Interviewer: The starting design is a 71-residue minibinder against a UrcA family protein.

Target: MRLLATAALMAGLATSALAQTPPPVTVEGLDRGLTNLGLMAGHAIQCLPEAEKPQAQRALLAFNSILIAEMGANAAFRFATAYGAGSSHEPDRQFCERSLADWRKLIQDHNLNR

Starting binder: SVDLKKLSKEEREDEKDFFALFLLEVTESEHGIKPSDFKSEEDWYRFLVQVAKDNGLTKFGDALYELAFNN

Modelled complex:
């Protein structure tokens, strides 16, 4: 099902022109990471049963409050905007099955008791 | 400061998930390290708190510590 063979065909071109130093964590990199997390949460939470949405939304509000304290209101606005964009997708059965499965897998990979 | 103490047990579990996903996503640290690599949930969250502090995200580290250890 996966197209991993395509990735293998590109491996021969991965040459370093310079010493490959990974960039340090930057404000711009953090902002992009917040955007990705916001979109993923928006996709998944929109697909939850209505009875489960308030729990997840309250957790998001608490996360956003700490984001304001750590990085300021602009970062929190970027996260909220990404969440809004993710939750605006017109849901269908296939989209929601994938979005919830991906979200649950991430949670299971990062939580010993879930 | 923030209302972490007002979250229910279930909401705190979701909140811990958000912090873990965020920290691993944006720090590039230890991708492939899983909670199952640790002897306990406590050890896993201490590792994540240290990841946050090592990357200058001290308020996120403090929040995660509160969620994990100050029930």
């Amino acid at each position: 099902m996966r197209l991993l063979a395509t990735a293998a065909l590109m491996a021969g071109l991965a040459t370093s022109a310079l010493a490959q130093t990974p960039p340090p964590v930057t404000v711009e990199g953090l902002d992009r990471g917040l955007t990705n997390l916001g979109l993923m949460a928006g996709h998944a939470i929109q697909c939850l049963p209505e009875a489960e949405k308030p729990q997840a939304q309250r957790a998001l509000l608490a996360f956003n409050s700490i984001l304001i304290a750590e990085m300021g209101a602009n970062a929190a606005f970027r996260f909220a905007t990404a969440y809004g964009a993710g939750s605006s997708h017109e849901p269908d059965r296939q989209f929601c099955e994938r979005s919830l499965a991906d979200w649950r897998k991430l949670i299971q990979d990062h939580n010993l008791n879930r | 400061s923030v209302d972490l103490k007002k979250l229910s047990k279930e909401e705190r579990e979701d909140e811990k998930d958000f912090f873990a996903l965020f920290l691993l996503e944006v720090t590039e640290s230890e991708h492939g390290i899983k909670p199952s690599d640790f002897k306990s949930e406590e050890d896993w969250y201490r590792f994540l708190v240290q990841v946050a502090k090592d990357n200058g995200l001290t308020k996120f580290g403090d929040a995660l510590y509160e969620l994990a250890f100050n029930n």

How does it sit?

Designer: Binder helix 1 lays F18, F19, L21 and F22 across a hydrophobic surface that includes target L37, F63, I66 and W103. The start of binder helix 3 meets target E70. All structures and outcomes here are computed rather than measured, with each effect drawn from comparing predicted interfaces. Every round makes swaps in the best binder so far, the template.

Interviewer: Round 1 is E to L at position 15. What happens?

Designer: The glutamate lies against target A59 and F63, hydrogen bonding to the latter's backbone. With the swap, the modelled interaction gets much stronger. Leucine touches target A62 and F63, and probably suits this nonpolar patch better than a charge does. Although the binder loses polar contacts with target R114, this becomes the template.

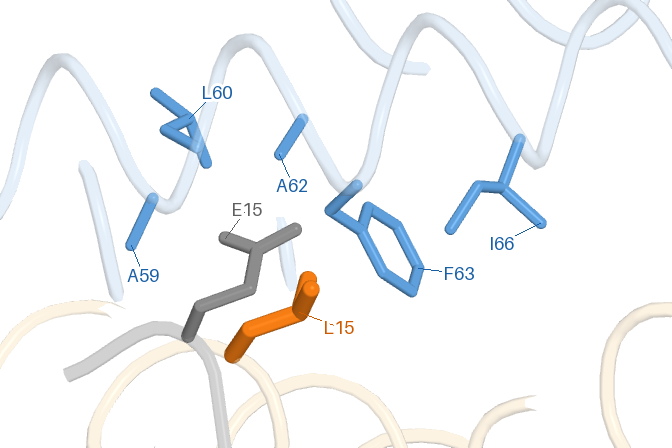
E to L at position 15, old side chain gray and new orange, with target residues including A62 and F63 in blue. Only one of the repeated predictions is pictured each time, with dashes for its possible hydrogen bonds; a bond that most other predictions lack is treated as absent in the text.

Interviewer: What about E to N at position 11, L to F at 21 and N to G at 55?

Designer: Binder E11 forms a salt bridge with target R58, L21 nestles among target L37, W103, L106 and H110, and N55 bonds to target V25. The calculation disfavors the set. The bridge and that bond disappear, and the phenylalanine reaches target N36 and M40 but misses W103. Any of these could contribute.

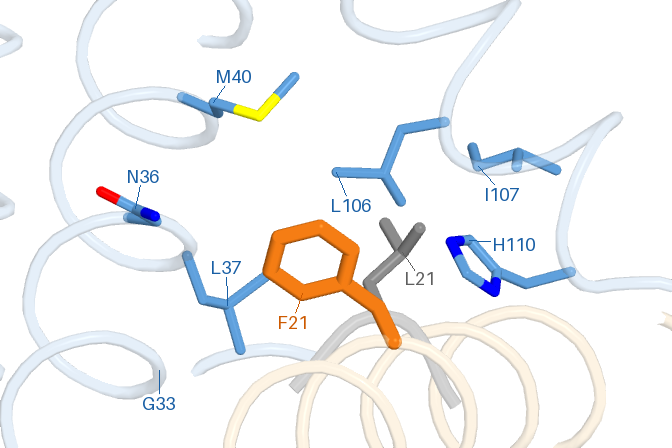
L to F at position 21, near target L37, M40 and L106.

Interviewer: And E to T at position 30, Y to I at 45 and L to R at 57?

Designer: The originals touch target T26 and G29, H110, and E70 and M71, respectively. The modelled interaction gets much weaker. Threonine and isoleucine only graze the target, and arginine keeps just E70. Lost hydrogen bonds at 30 or lost packing at 57 may be responsible.

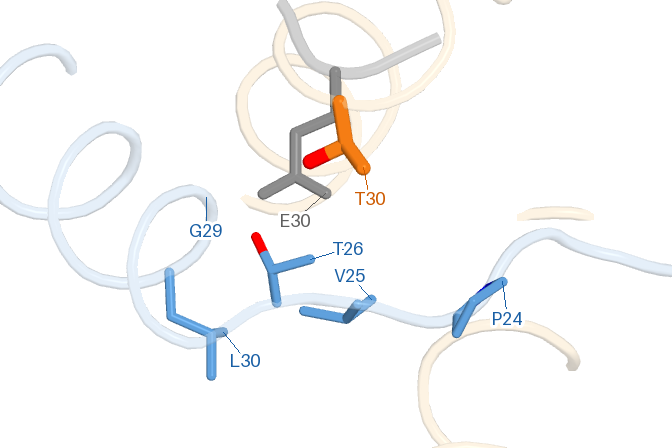
E to T at position 30, near target T26 and G29.

Interviewer: Round 4 combines F to R at position 19, P to K at 35 and E to L at 41.

Designer: The phenylalanine rests on target F63 and I66, the proline on D109 and H110, and the glutamate pairs with R114. This variant is strongly disfavored, and the prediction cannot place it reliably. A charge facing hydrophobic residues is a plausible cause, though no swap is isolated.

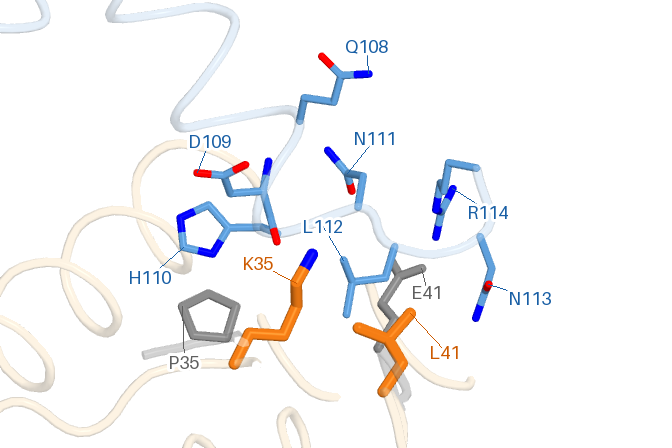
E to L at position 41 and P to K at 35, overlaid on the template's pose near target D109, H110 and R114.

Interviewer: What does L to Q at position 21 do alone?

Designer: The leucine touches target L37, W103, L106 and H110. Without it, the modelled interaction gets weaker. Glutamine retains only L37, suggesting that a polar amide fills this greasy pocket poorly.

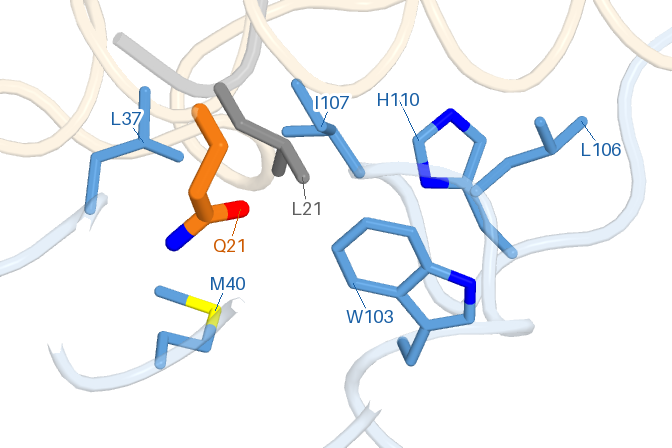
L to Q at position 21, among target L37, W103 and L106.

Interviewer: Next come E to A at position 10, E to L at 13 and F to Y at 19.

Designer: Binder E10 touches target Q55, E13 has no consistent partner, and F19 covers target F63 and I66. The calculation strongly disfavors the trio. Those contacts persist and the leucine brushes target N113, so contacts don't explain it. Burying tyrosine's hydroxyl is one possible cost.

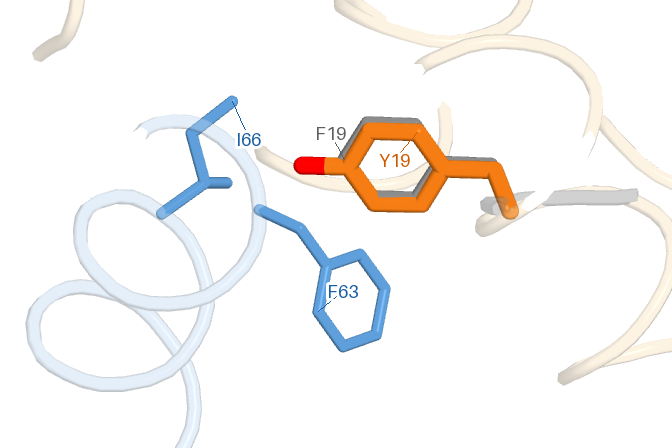
F to Y at position 19, beside target F63 and I66.

Interviewer: And F to Y at position 60?

Designer: That ring sits against target I66, L67, E70 and M71. The modelled interaction becomes much weaker. Tyrosine keeps E70 and reaches target F63 but leaves the others, probably because its hydroxyl is hard to accommodate among nonpolar side chains.

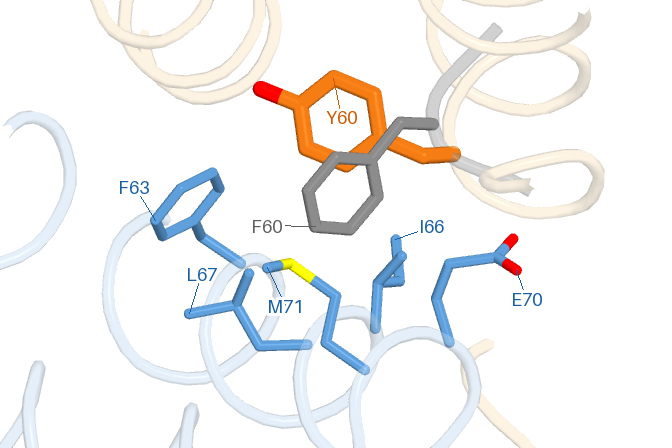
F to Y at position 60, near target I66, L67 and M71.

Interviewer: Round 8 has D to Y at position 14, F to R at 19 and F to A at 38.

Designer: Binder D14 hydrogen bonds to target Q55, F19 lies on target F63 and I66, and F38 makes no lasting contact. The combination is heavily disfavored, with no trustworthy placement. Arginine at 19 is shared with round 4, which adds suspicion without proving it responsible.

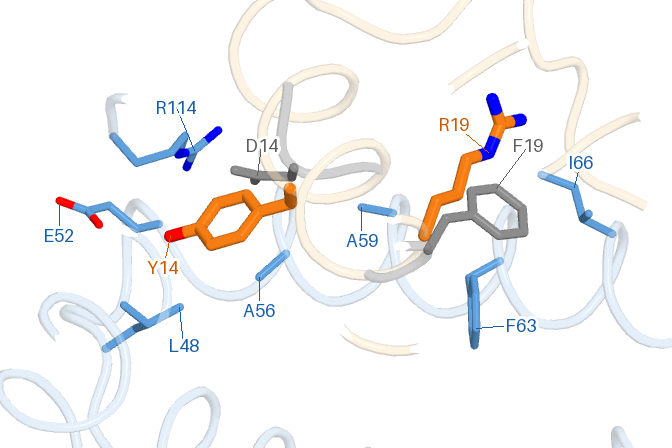
D to Y at position 14 and F to R at 19, near target A56, F63 and I66.

Interviewer: How about Y to F at position 45?

Designer: The tyrosine leans on target H110. The calculation shows little change, so the template stays. Phenylalanine touches target L112 instead, and the hydroxyl seems dispensable.

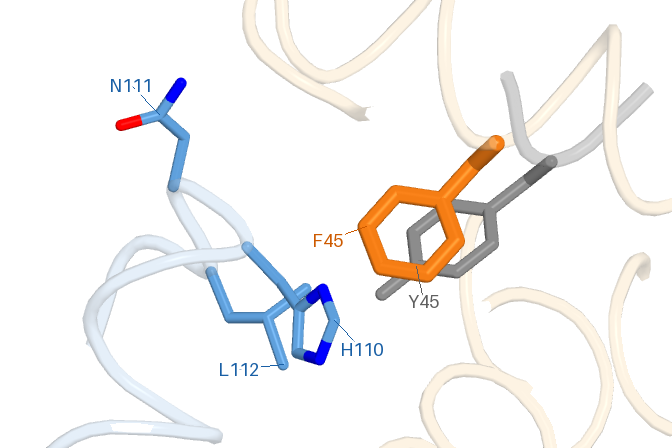
Y to F at position 45, near target H110 and L112.

Interviewer: And L to R at position 24?

Designer: This leucine also touches target H110. The swap is favored by the calculation and carried forward. Arginine forms a salt bridge with target D109, and that charge pairing probably explains the gain. Binder F18 also picks up target I45.

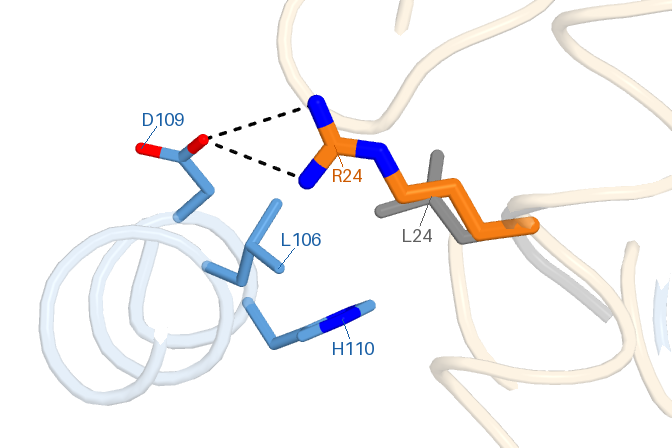
L to R at position 24, near target D109 and H110.

Interviewer: What follows from E to Y at position 11?

Designer: The glutamate touches target Q55 and pairs with R58. The modelled interaction weakens. Tyrosine spreads over target R58, A59 and A62 and bonds to the R58 backbone, but the salt bridge goes and other binder contacts shift. The bulky ring may nudge helix 1 out of place.

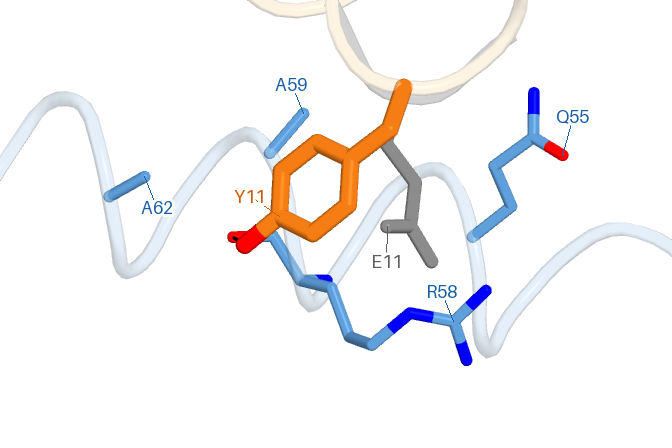
E to Y at position 11, near target R58, A59 and A62.

Interviewer: Round 12 brings E to S at position 25, E to P at 41 and Y to I at 45.

Designer: Binder E25 meets target G33 and N36, E41 meets target N111 and L112, and Y45 now only skims target H110. The modelled interaction gets stronger, and all three enter the template. Serine keeps a hydrogen bond to N36, proline touches H110, and isoleucine contacts H110 and L112. Snugger nonpolar packing there may help, but the credit can't be divided.

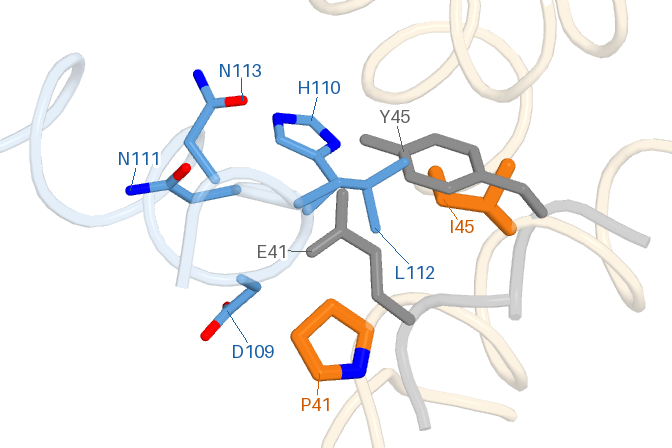
E to P at position 41 and Y to I at 45, near target H110 and L112.

Interviewer: What of E to I at position 11, S to G at 29 and E to K at 42?

Designer: Binder E11 pairs with target R58, while the other two lightly touch target R32 and L112. The result is about even, and the template stands. Isoleucine lies along target Q55, R58 and A59, glycine has no regular partner, and lysine meets L112. The salt bridge therefore looks replaceable, at least in this combination.

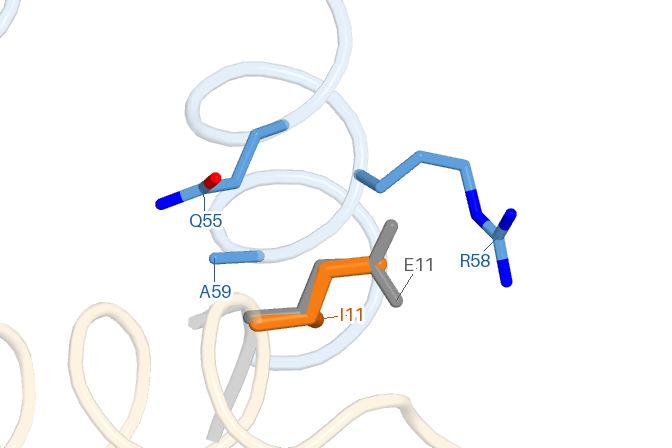
E to I at position 11, near target Q55, R58 and A59.

Interviewer: And K to I at position 59?

Designer: The lysine touches target A69 and E70, bonding to E70 through its backbone. The calculation has no clear preference. Isoleucine does the same, so side-chain identity seems to matter little.

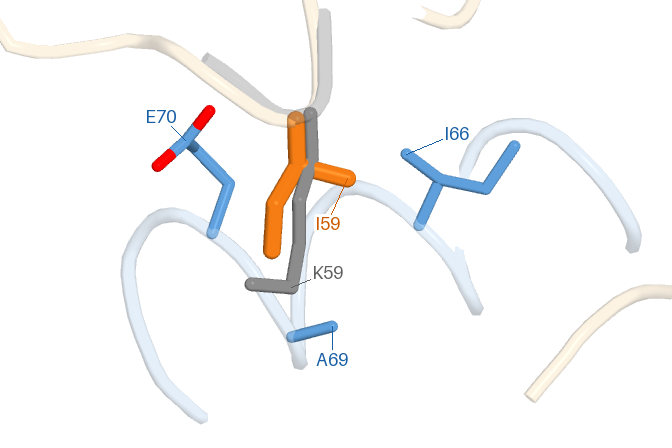
K to I at position 59, beside target A69 and E70.

Interviewer: How does D to Y at position 14 fare by itself?

Designer: The aspartate hydrogen bonds to target Q55. The modelled interaction holds level. Tyrosine trades that bond for packing against target L48, Q55 and A56, perhaps an even exchange. This points toward the other swaps in round 8.

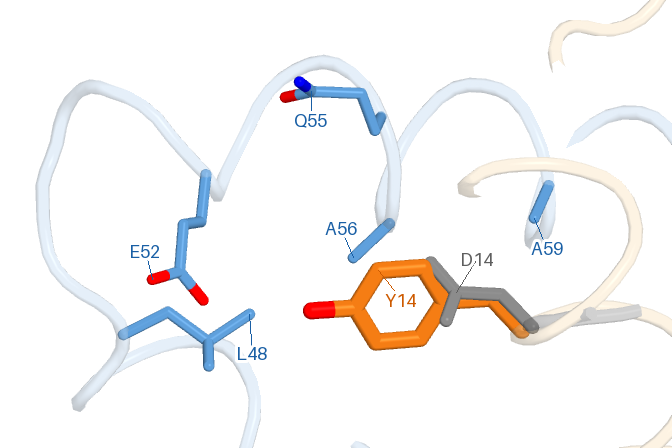
D to Y at position 14, near target L48, Q55 and A56.

Interviewer: What about K to W at position 16?

Designer: The lysine bonds to the backbone of target H110. The calculation disfavors the swap. Tryptophan rests on target H110 and L112 without that bond, and binder E11 loses target Q55. The added packing apparently doesn't compensate.

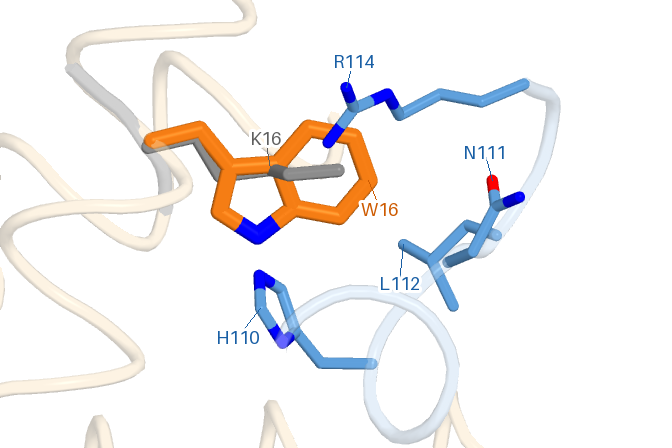
K to W at position 16, near target H110 and L112.

Interviewer: Round 17 is T to N at position 58, K to I at 59 and F to M at 60.

Designer: All three bond to target E70 through their backbones, and the phenylalanine also contacts target I66, L67 and M71. The modelled interaction is essentially unchanged. The backbone bonds survive, though methionine lacks the ring's packing. Binder F22 gains target M71, which may offset that loss.

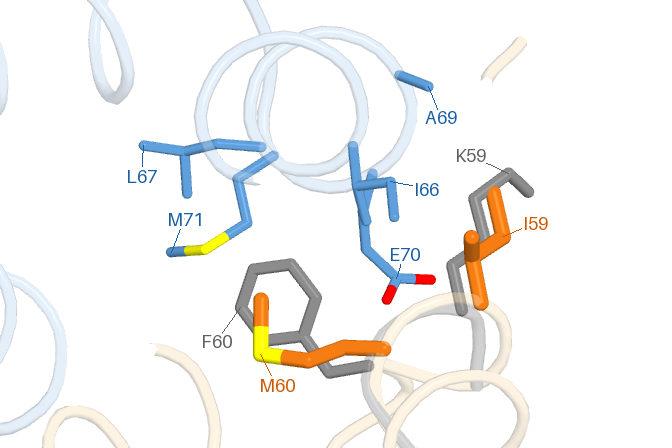
F to M at position 60 and K to I at 59, near target I66, E70 and M71.

Interviewer: And T to K at position 58?

Designer: The threonine's backbone bonds to target E70. The calculation rates the two about equally. Lysine keeps the bond, which presumably needs no particular side chain.

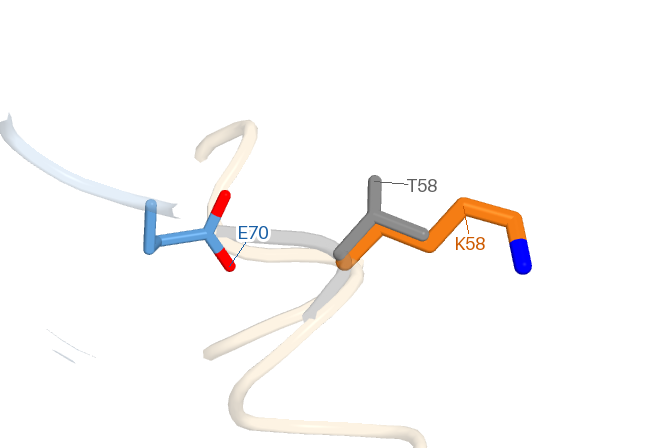
T to K at position 58, beside target E70.

Interviewer: What does V to M at position 2 do?

Designer: The valine touches target A62 and I66. The modelled interaction hardly moves. Methionine keeps only A62, suggesting that this loop's contact with I66 adds little.

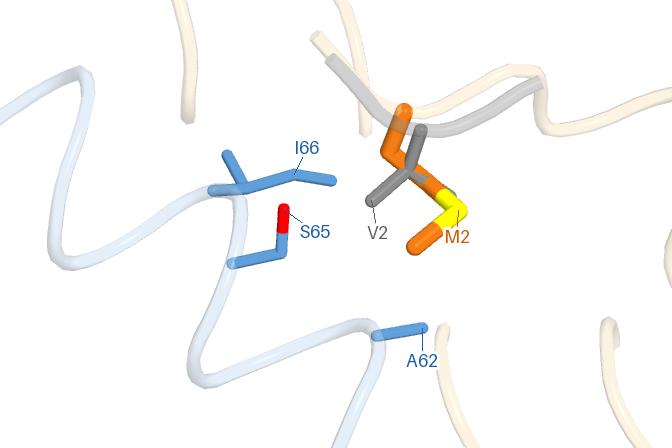
V to M at position 2, near target A62 and I66.

Interviewer: Which design ranks highest overall?

Designer: The round 12 template, carrying binder L15, R24, S25, P41 and I45. Its interface is confidently predicted, and the calculation favors it over the start by a wide margin.

Its sequence: SVDLKKLSKEEREDLKDFFALFLRSVTESEHGIKPSDFKSPEDWIRFLVQVAKDNGLTKFGDALYELAFNN

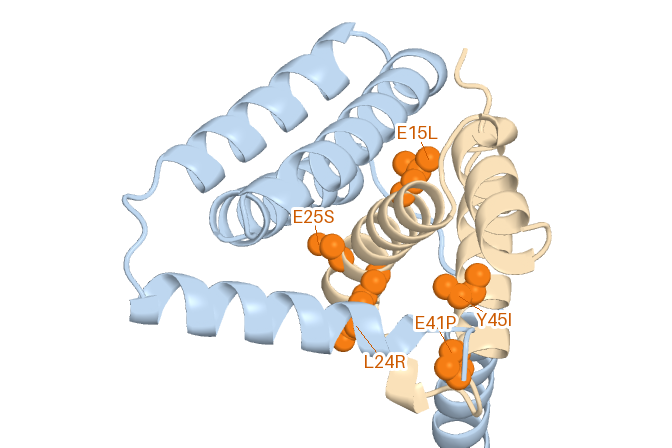
The whole complex, target pale blue and binder pale orange, with side chains that differ from the start as orange spheres.

Interviewer: So what does this target want from a binder?

Designer: The predictions favor a hydrophobic face on helix 1, with binder L15 and F19 against target F63, and binder L21 against target W103 and L106. Binder F18 and F22 extend that face, though no swap tests them. Around it, the favored design has arginine at 24 for target D109 and lysine at 16 for the target H110 backbone. Serine at 25, proline at 41 and isoleucine at 45 are favored as a group.

Binder positions 58 to 60 hold target E70 through their backbones, leaving some freedom at 58 and 59. Position 60 does best nonpolar, as phenylalanine or, in one combination, methionine.

The predictions argue against glutamate at 15, glutamine at 21, tyrosine at 60 and large aromatics at 11 or 16. Arginine or tyrosine at 19 also looks risky, though that evidence comes only from combined swaps.